# Editing a minibinder against a Planctomycetota histidine kinase

Target sequence, possibly a single domain of the kinase: MSQTDNPVGRILIADDNEQNRELLEAYLSDEPHEILMAADGQETVAVAREKQPDLILLDIMMPKMSGYEVCQKLRADETTAKIPVLMVTALKEMGDIEKAVAAGADDFLTKPVHRLELKTRVRSLLRVRHLSNERDRLLAYLAEVDSSASPK

Starting binder, 92 residues: SSSSFSLLAEQFKKPRLMFKVLKEEVGEERVEEALEAIDQNPELMEKMQKIFESEDLDKIRSVFFQFVKYLIKDPERRKEVFKRAEEVIKSQ

In silico complex, binder last:
Amino acid sequence: MSQTDNPVGRILIADDNEQNRELLEAYLSDEPHEILMAADGQETVAVAREKQPDLILLDIMMPKMSGYEVCQKLRADETTAKIPVLMVTALKEMGDIEKAVAAGADDFLTKPVHRLELKTRVRSLLRVRHLSNERDRLLAYLAEVDSSASPK
Amino acid sequence: SSSSFSLLAEQFKKPRLMFKVLKEEVGEERVEEALEAIDQNPELMEKMQKIFESEDLDKIRSVFFQFVKYLIKDPERRKEVFKRAEEVIKSQ
């Protein structure tokens, strides 16, 4: 039995800029998600461990502790290691993607963040987190990421 | 006939080069098995074809990343595959 639809998720938004956090929250307001906030990397790790979100939206450029280091710490702790992480990056060069990959991110978004792109990635990551079969997760993710591009 | 995703990926220069790097890392059989799953889903095949035809490297990288995550669990190996794929594309 496949139960991949979860209309409500607990989402942690980690960004040191309050306006960015509010923008992402507003973009996700069509669904009744529980939104958690963190303003720096240490707070992000602490909230993730305490509140066990279903998904983390993680800005890379935070003071004191980069999003890469945050993701590495989450992966190293078994209580948070499986939480999906969507990194938000300016994507200035290929090294940024390689660092996100090495840190264990599940996907990435490039700035500027667009509402539909964010909603699609968030729904994809929330949906696939319940799938135990990795092949099914790959196929479901690929299908969902491109679902808005070109209806037939 | 030529509708398999493996054949489709070979029609486009950048995807062909990137997936060749992945085949070298994990073995051709494992990559082909993952690609066969797409062959069984015509809507997904059509979506992937559009992405490859677009030549939008950011979209192609995202698709490639999902395959890399599926086939390789070690983060350092994932990083090395991405680095090598970029080098191969750049050495065009």

The target site had two nonpolar patches, one around I97, V101 and F108 and another around L138 and L142, bordered by acidic residues such as D106, D107 and D146. The binder's helix 5 spanned both patches, flanked by helices 4 and 6. Residue numbers above 92 always belong to the target.

All structures and outcomes here were computed, and no experiment supports them. Each variant was built on the best design so far, called the reference, and compared with it.

## Helix 5 and the charged border

S62->R outperformed the starting design in silico by a wide margin. The serine had hardly reached the target, whereas arginine formed a salt bridge with D107 and lay against F108, R121 and V145. That reach and charge pairing probably outweighed having the positive R121 nearby. This variant became the reference.

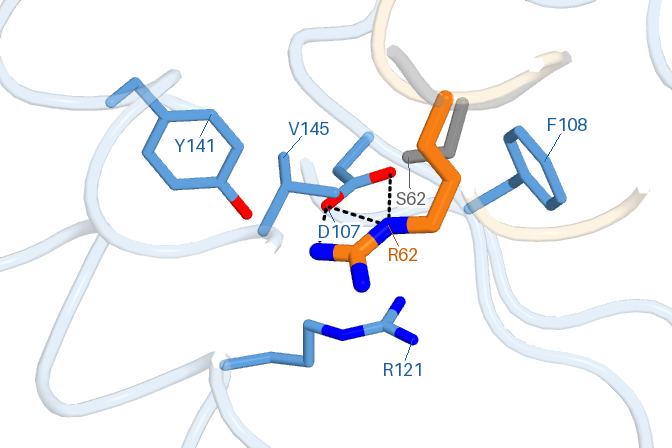
S62->R near target D107, F108, R121 and V145, with the old side chain gray, the new one orange and target residues blue. In every panel, a dashed line is a polar contact in that particular model; the text goes by what most predictions agree on, which may be fewer bonds.

K59->A scored far below the reference. Lysine had only grazed target residues V145 to S148, and alanine settled against S147. Elsewhere, binder F65 lost contact with I97 and A100, so the cost may have come from a shift across the interface.

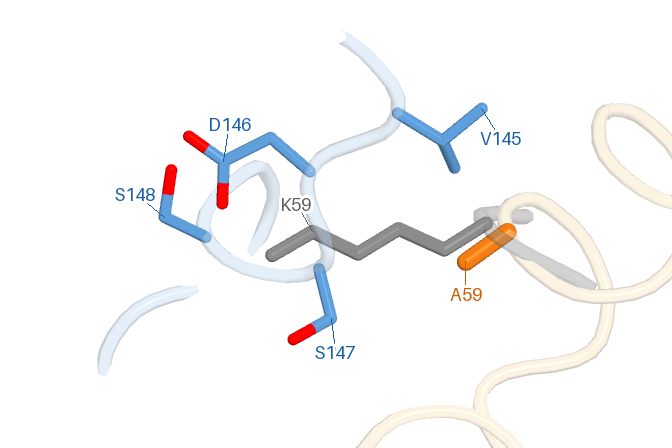
K59->A beside target V145, D146, S147 and S148.

D58->E underperformed in silico. Aspartate had made no lasting target contact, and the longer glutamate brought its negative charge close to E117, suggesting repulsion.

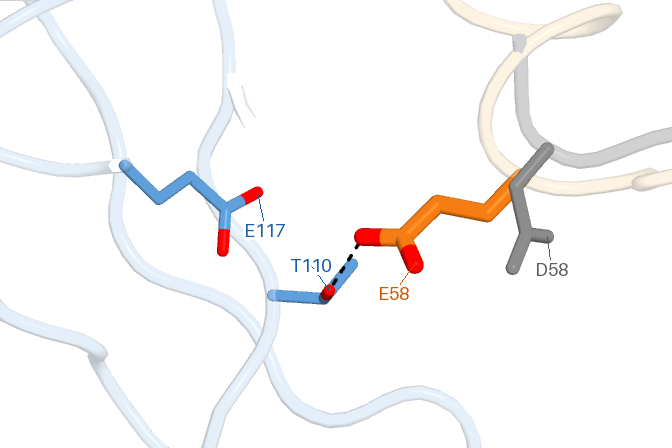
D58->E with target T110 and E117.

## The flanking helices and the rim

Q40->E scored level with the reference. On helix 3, a glancing contact with target R135 became a salt bridge. Such pairs at an interface's edge compete with water, which may explain the lack of gain. Q40 stayed.

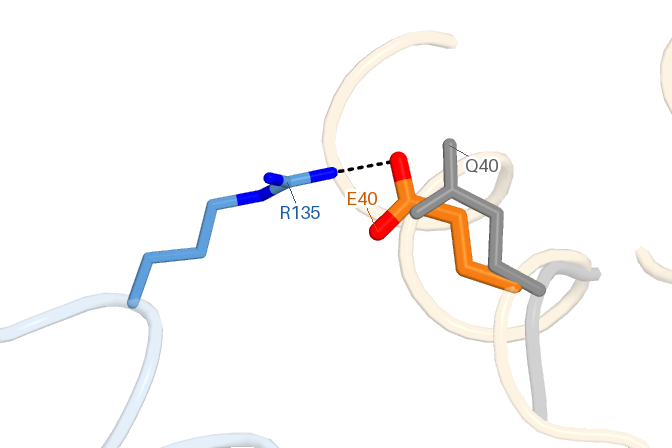
Q40->E next to target R135.

K83->W also left the result essentially unchanged. Lysine on helix 6 had rested on target E98, and tryptophan added M94 and G95. Covering more of this rim brought no evident benefit, and the edit was dropped.

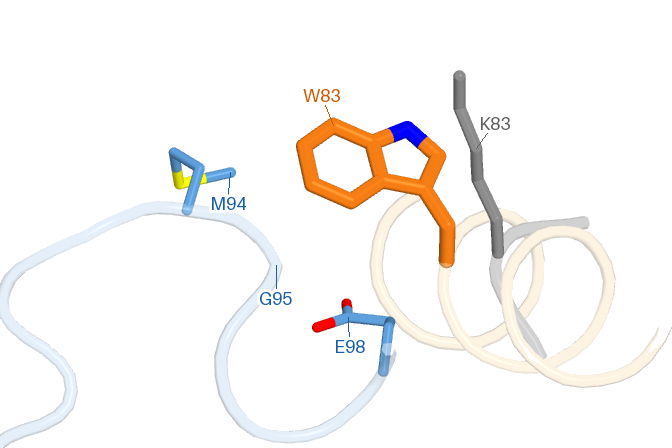
K83->W with target M94, G95 and E98.

K59->A + R61->K + K79->E scored below the reference. Position 59 still only brushed the target, position 61 lost its contact with M94, and position 79 stayed against E98, now acid beside acid. Any of these could have contributed, although K59->A had already been costly alone.

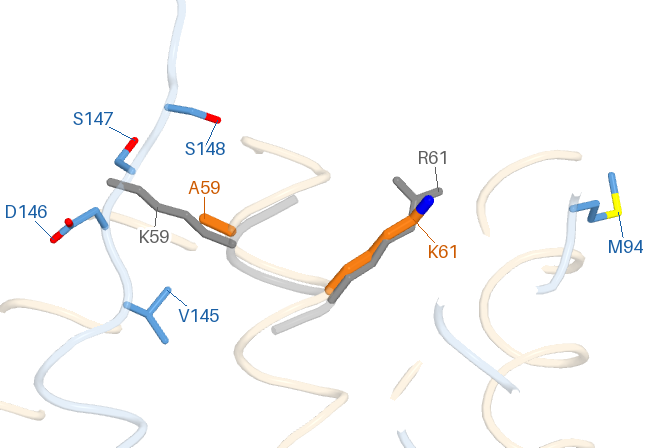
K59->A + R61->K with target M94 and V145 to S148.

E46->R + E53->K + F82->M outperformed the reference in silico, and all three edits were carried forward. Methionine covered the same target residues as phenylalanine: I97, E98 and V101. Positions 46 and 53 on helix 4 had no steady target contact before or after, though nearby K50 gained one with D146. A more positive helix might suit this acidic border, or flexible methionine might fit better, but no variant separated those effects.

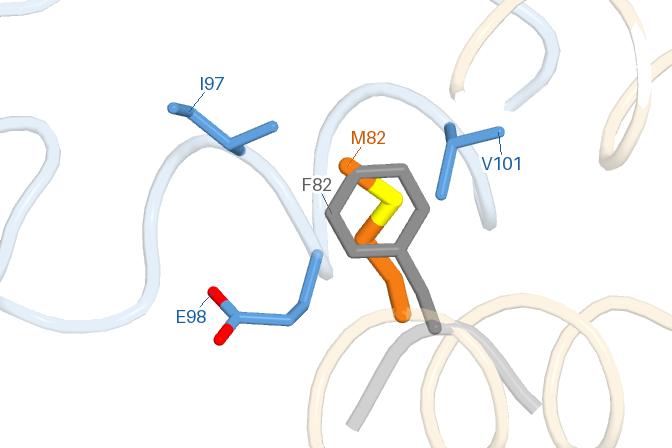
F82->M against target I97, E98 and V101.

## Helix 5 and the V101 patch

D58->E, tried on this new reference, scored far below it. A faint contact with target P151 gave way to the same approach toward E117, and binder K59 lost its hydrogen bond to the D146 backbone. Repulsion was again a plausible cause.

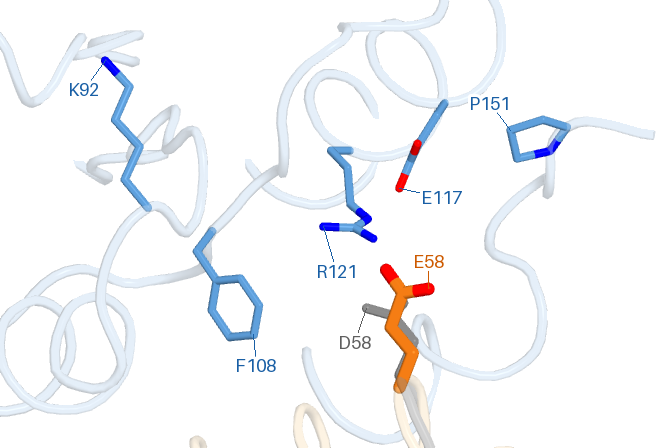
D58->E with target F108, E117, R121 and P151.

K69->S underperformed heavily in silico. Lysine had lain along the target's G104 and A105 and formed a salt bridge with D106, while serine merely skimmed V101 and A105. This loop appeared to favor a long side chain with a positive tip.

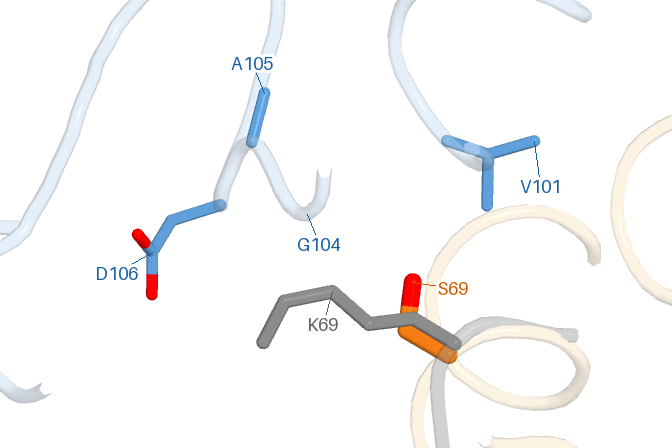
K69->S beside target V101, G104, A105 and D106.

F65->A fell far below the reference. The phenylalanine ring had nestled among target I97, A100, V101, A105, D107 and F108, and with alanine the binder could no longer be placed reliably. A methyl group presumably left too much of this largely nonpolar hollow empty.

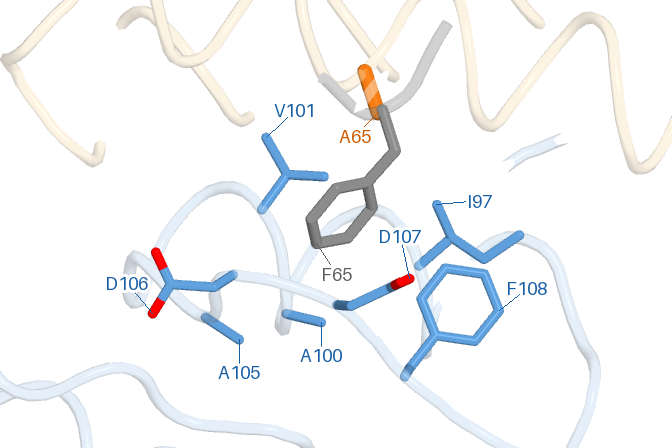
F65->A among target I97, A100, V101, A105, D107 and F108.

## Helix 6 and the second nonpolar patch

E86->D scored far below the reference. Glutamate on helix 6 had no persistent target contact, and aspartate picked up M94, which does not explain the drop. Distant contacts were lost too, including binder K47 with A143. Aspartate's weaker preference for helices is one possible reason.

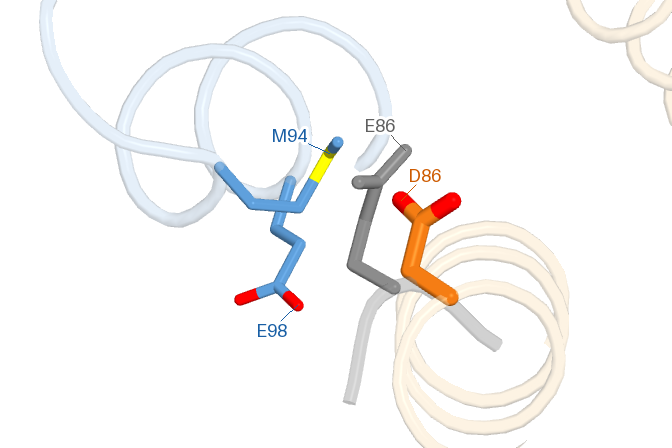
E86->D near target M94 and E98.

D58->W + F67->E + R78->V underperformed severely in silico and gave no dependable model of the complex. Binder F67 had covered L138 and L142, an unwelcoming surface for a charge. R78 had lain on V101 and A102 and hydrogen-bonded to the V101 backbone, which valine's side chain cannot do. Position 58, previously almost clear of the target, also became much bulkier, so no single edit could be blamed.

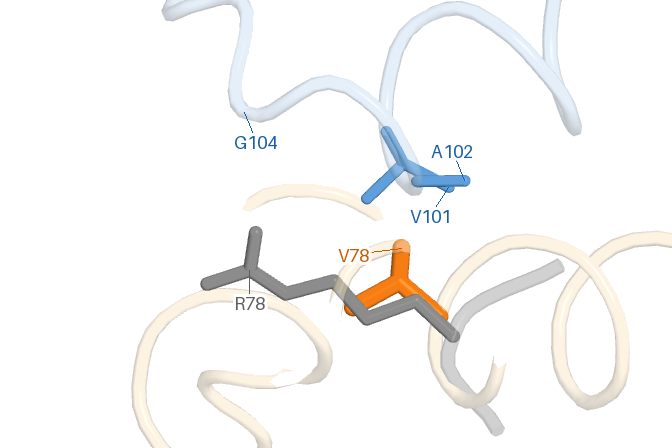
R78->V near target V101, A102 and G104, with the variant overlaid on the reference's pose.

L7->K + K83->R tied with the reference and was not kept. Position 7 on helix 1 stayed clear of the target, and arginine rested on E98 as lysine had. Position 83 again seemed tolerant.

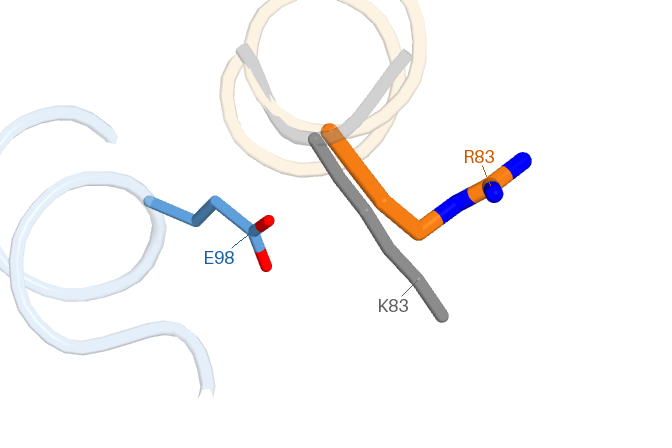
K83->R beside target E98.

With A34->L + D58->E, the design scored above the reference and replaced it. Leucine on helix 3 just reached target L138, which alanine had not. This time E58 brushed F108 and T110 with no close approach to E117, and binder R61 gained contact with F108. The pair alone could not show which edit mattered.

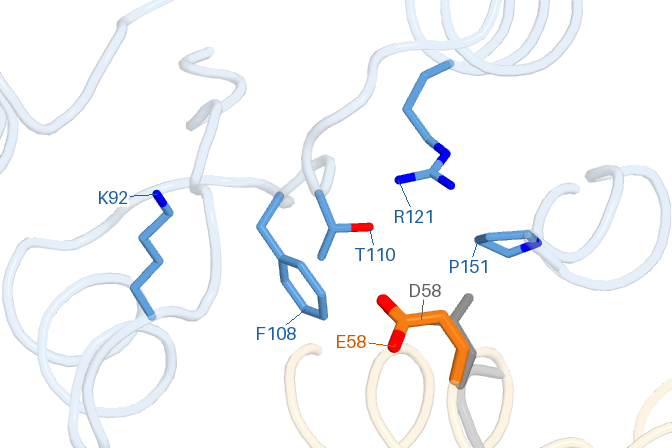
D58->E with target F108, T110, R121 and P151.

Y70->E + K79->N scored far below the new reference, leaving the binder's placement uncertain. Tyrosine had lain across target E134, R135 and L138, and lysine against E98. Replacing the ring with an acid near E134 could have cost packing and added repulsion, but the edit at 79 may have shared the blame.

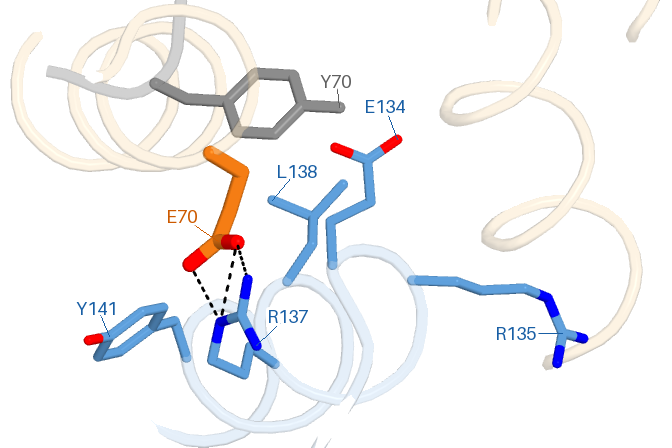
Y70->E with target E134, R135, L138 and Y141.

## Along helix 5

V63->K underperformed by a large margin in silico. Lysine kept valine's contact with target L142 and added a salt bridge to D146. However, binder K50 lost its own bridge to D146, M48 came off L142, and I51 came off V145. The new charge seemed to displace an existing partner while disturbing nonpolar packing.

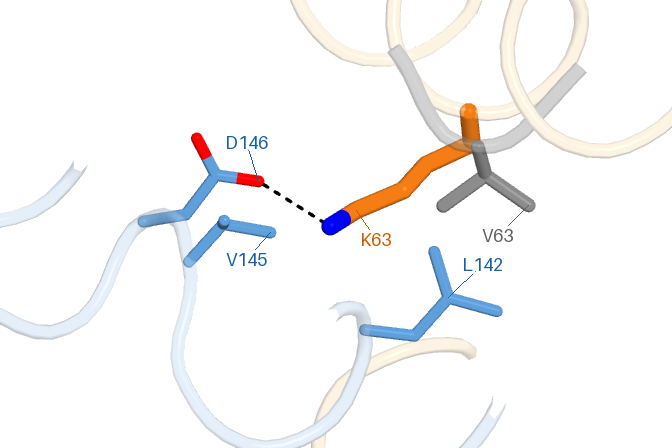
V63->K with target L142, V145 and D146.

E58->D scored on a par with the reference, so E58 stayed. Reverting removed only faint contacts with target F108 and T110. Since this variant kept L34 and held its ground, A34->L was the likelier source of the earlier paired gain.

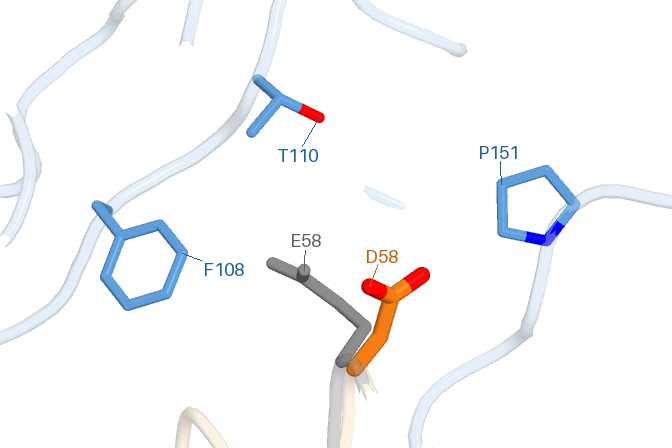
E58->D near target F108, T110 and P151.

F65->L landed far below the reference. Leucine held on to target V101 and F108 but lost I97, A100, A105 and D107, and binder M82 also slipped off I97. Together with the alanine result, this suggested that the hollow needed the ring's size and shape as well as its nonpolar character.

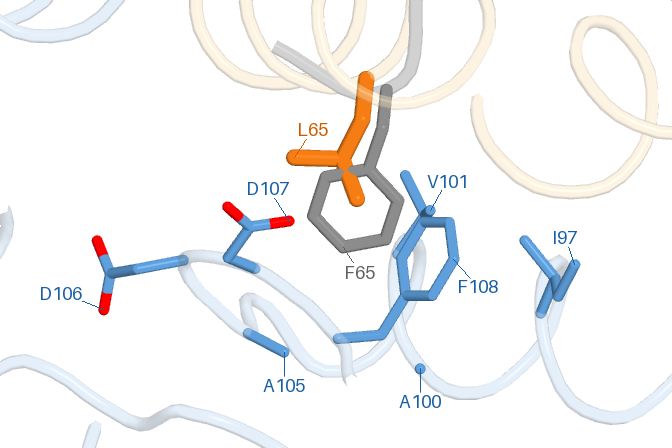
F65->L among target I97, A100, V101, A105, D107 and F108.

## The whole interface

The best design carried A34->L + E46->R + E53->K + D58->E + S62->R + F82->M. It scored far above the start, with a confidently predicted interface.

Final sequence: SSSSFSLLAEQFKKPRLMFKVLKEEVGEERVEELLEAIDQNPELMRKMQKIFKSEDLEKIRRVFFQFVKYLIKDPERRKEVMKRAEEVIKSQ

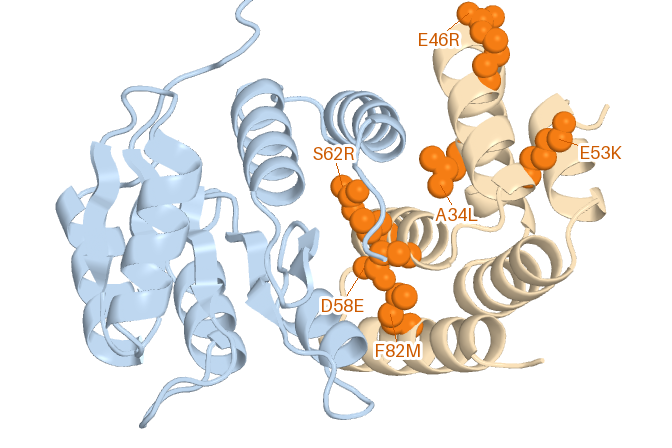
The final complex, with the target pale blue, the binder pale orange and side chains that differ from the start as orange spheres.

For this target, the predictions favored a helix 5 with an aromatic ring at 65, filling the hollow by V101 and F108, and long positive side chains at 62 and 69, pairing with D107 and D106. They also favored keeping K59 and a small nonpolar residue at 63, which joined binder L44, M48 and F67 around L142. Leucine at 34 probably helped at that patch's edge. F67, Y70 and R78 looked worth preserving, though each was changed only alongside other edits.

The predictions disfavored shrinking 59, 65 or 69, putting a charge at 63, bringing an acid close to target E117 and, for unclear reasons, shortening binder E86. An extra salt bridge at 40 or more bulk at 83 offered no computed advantage.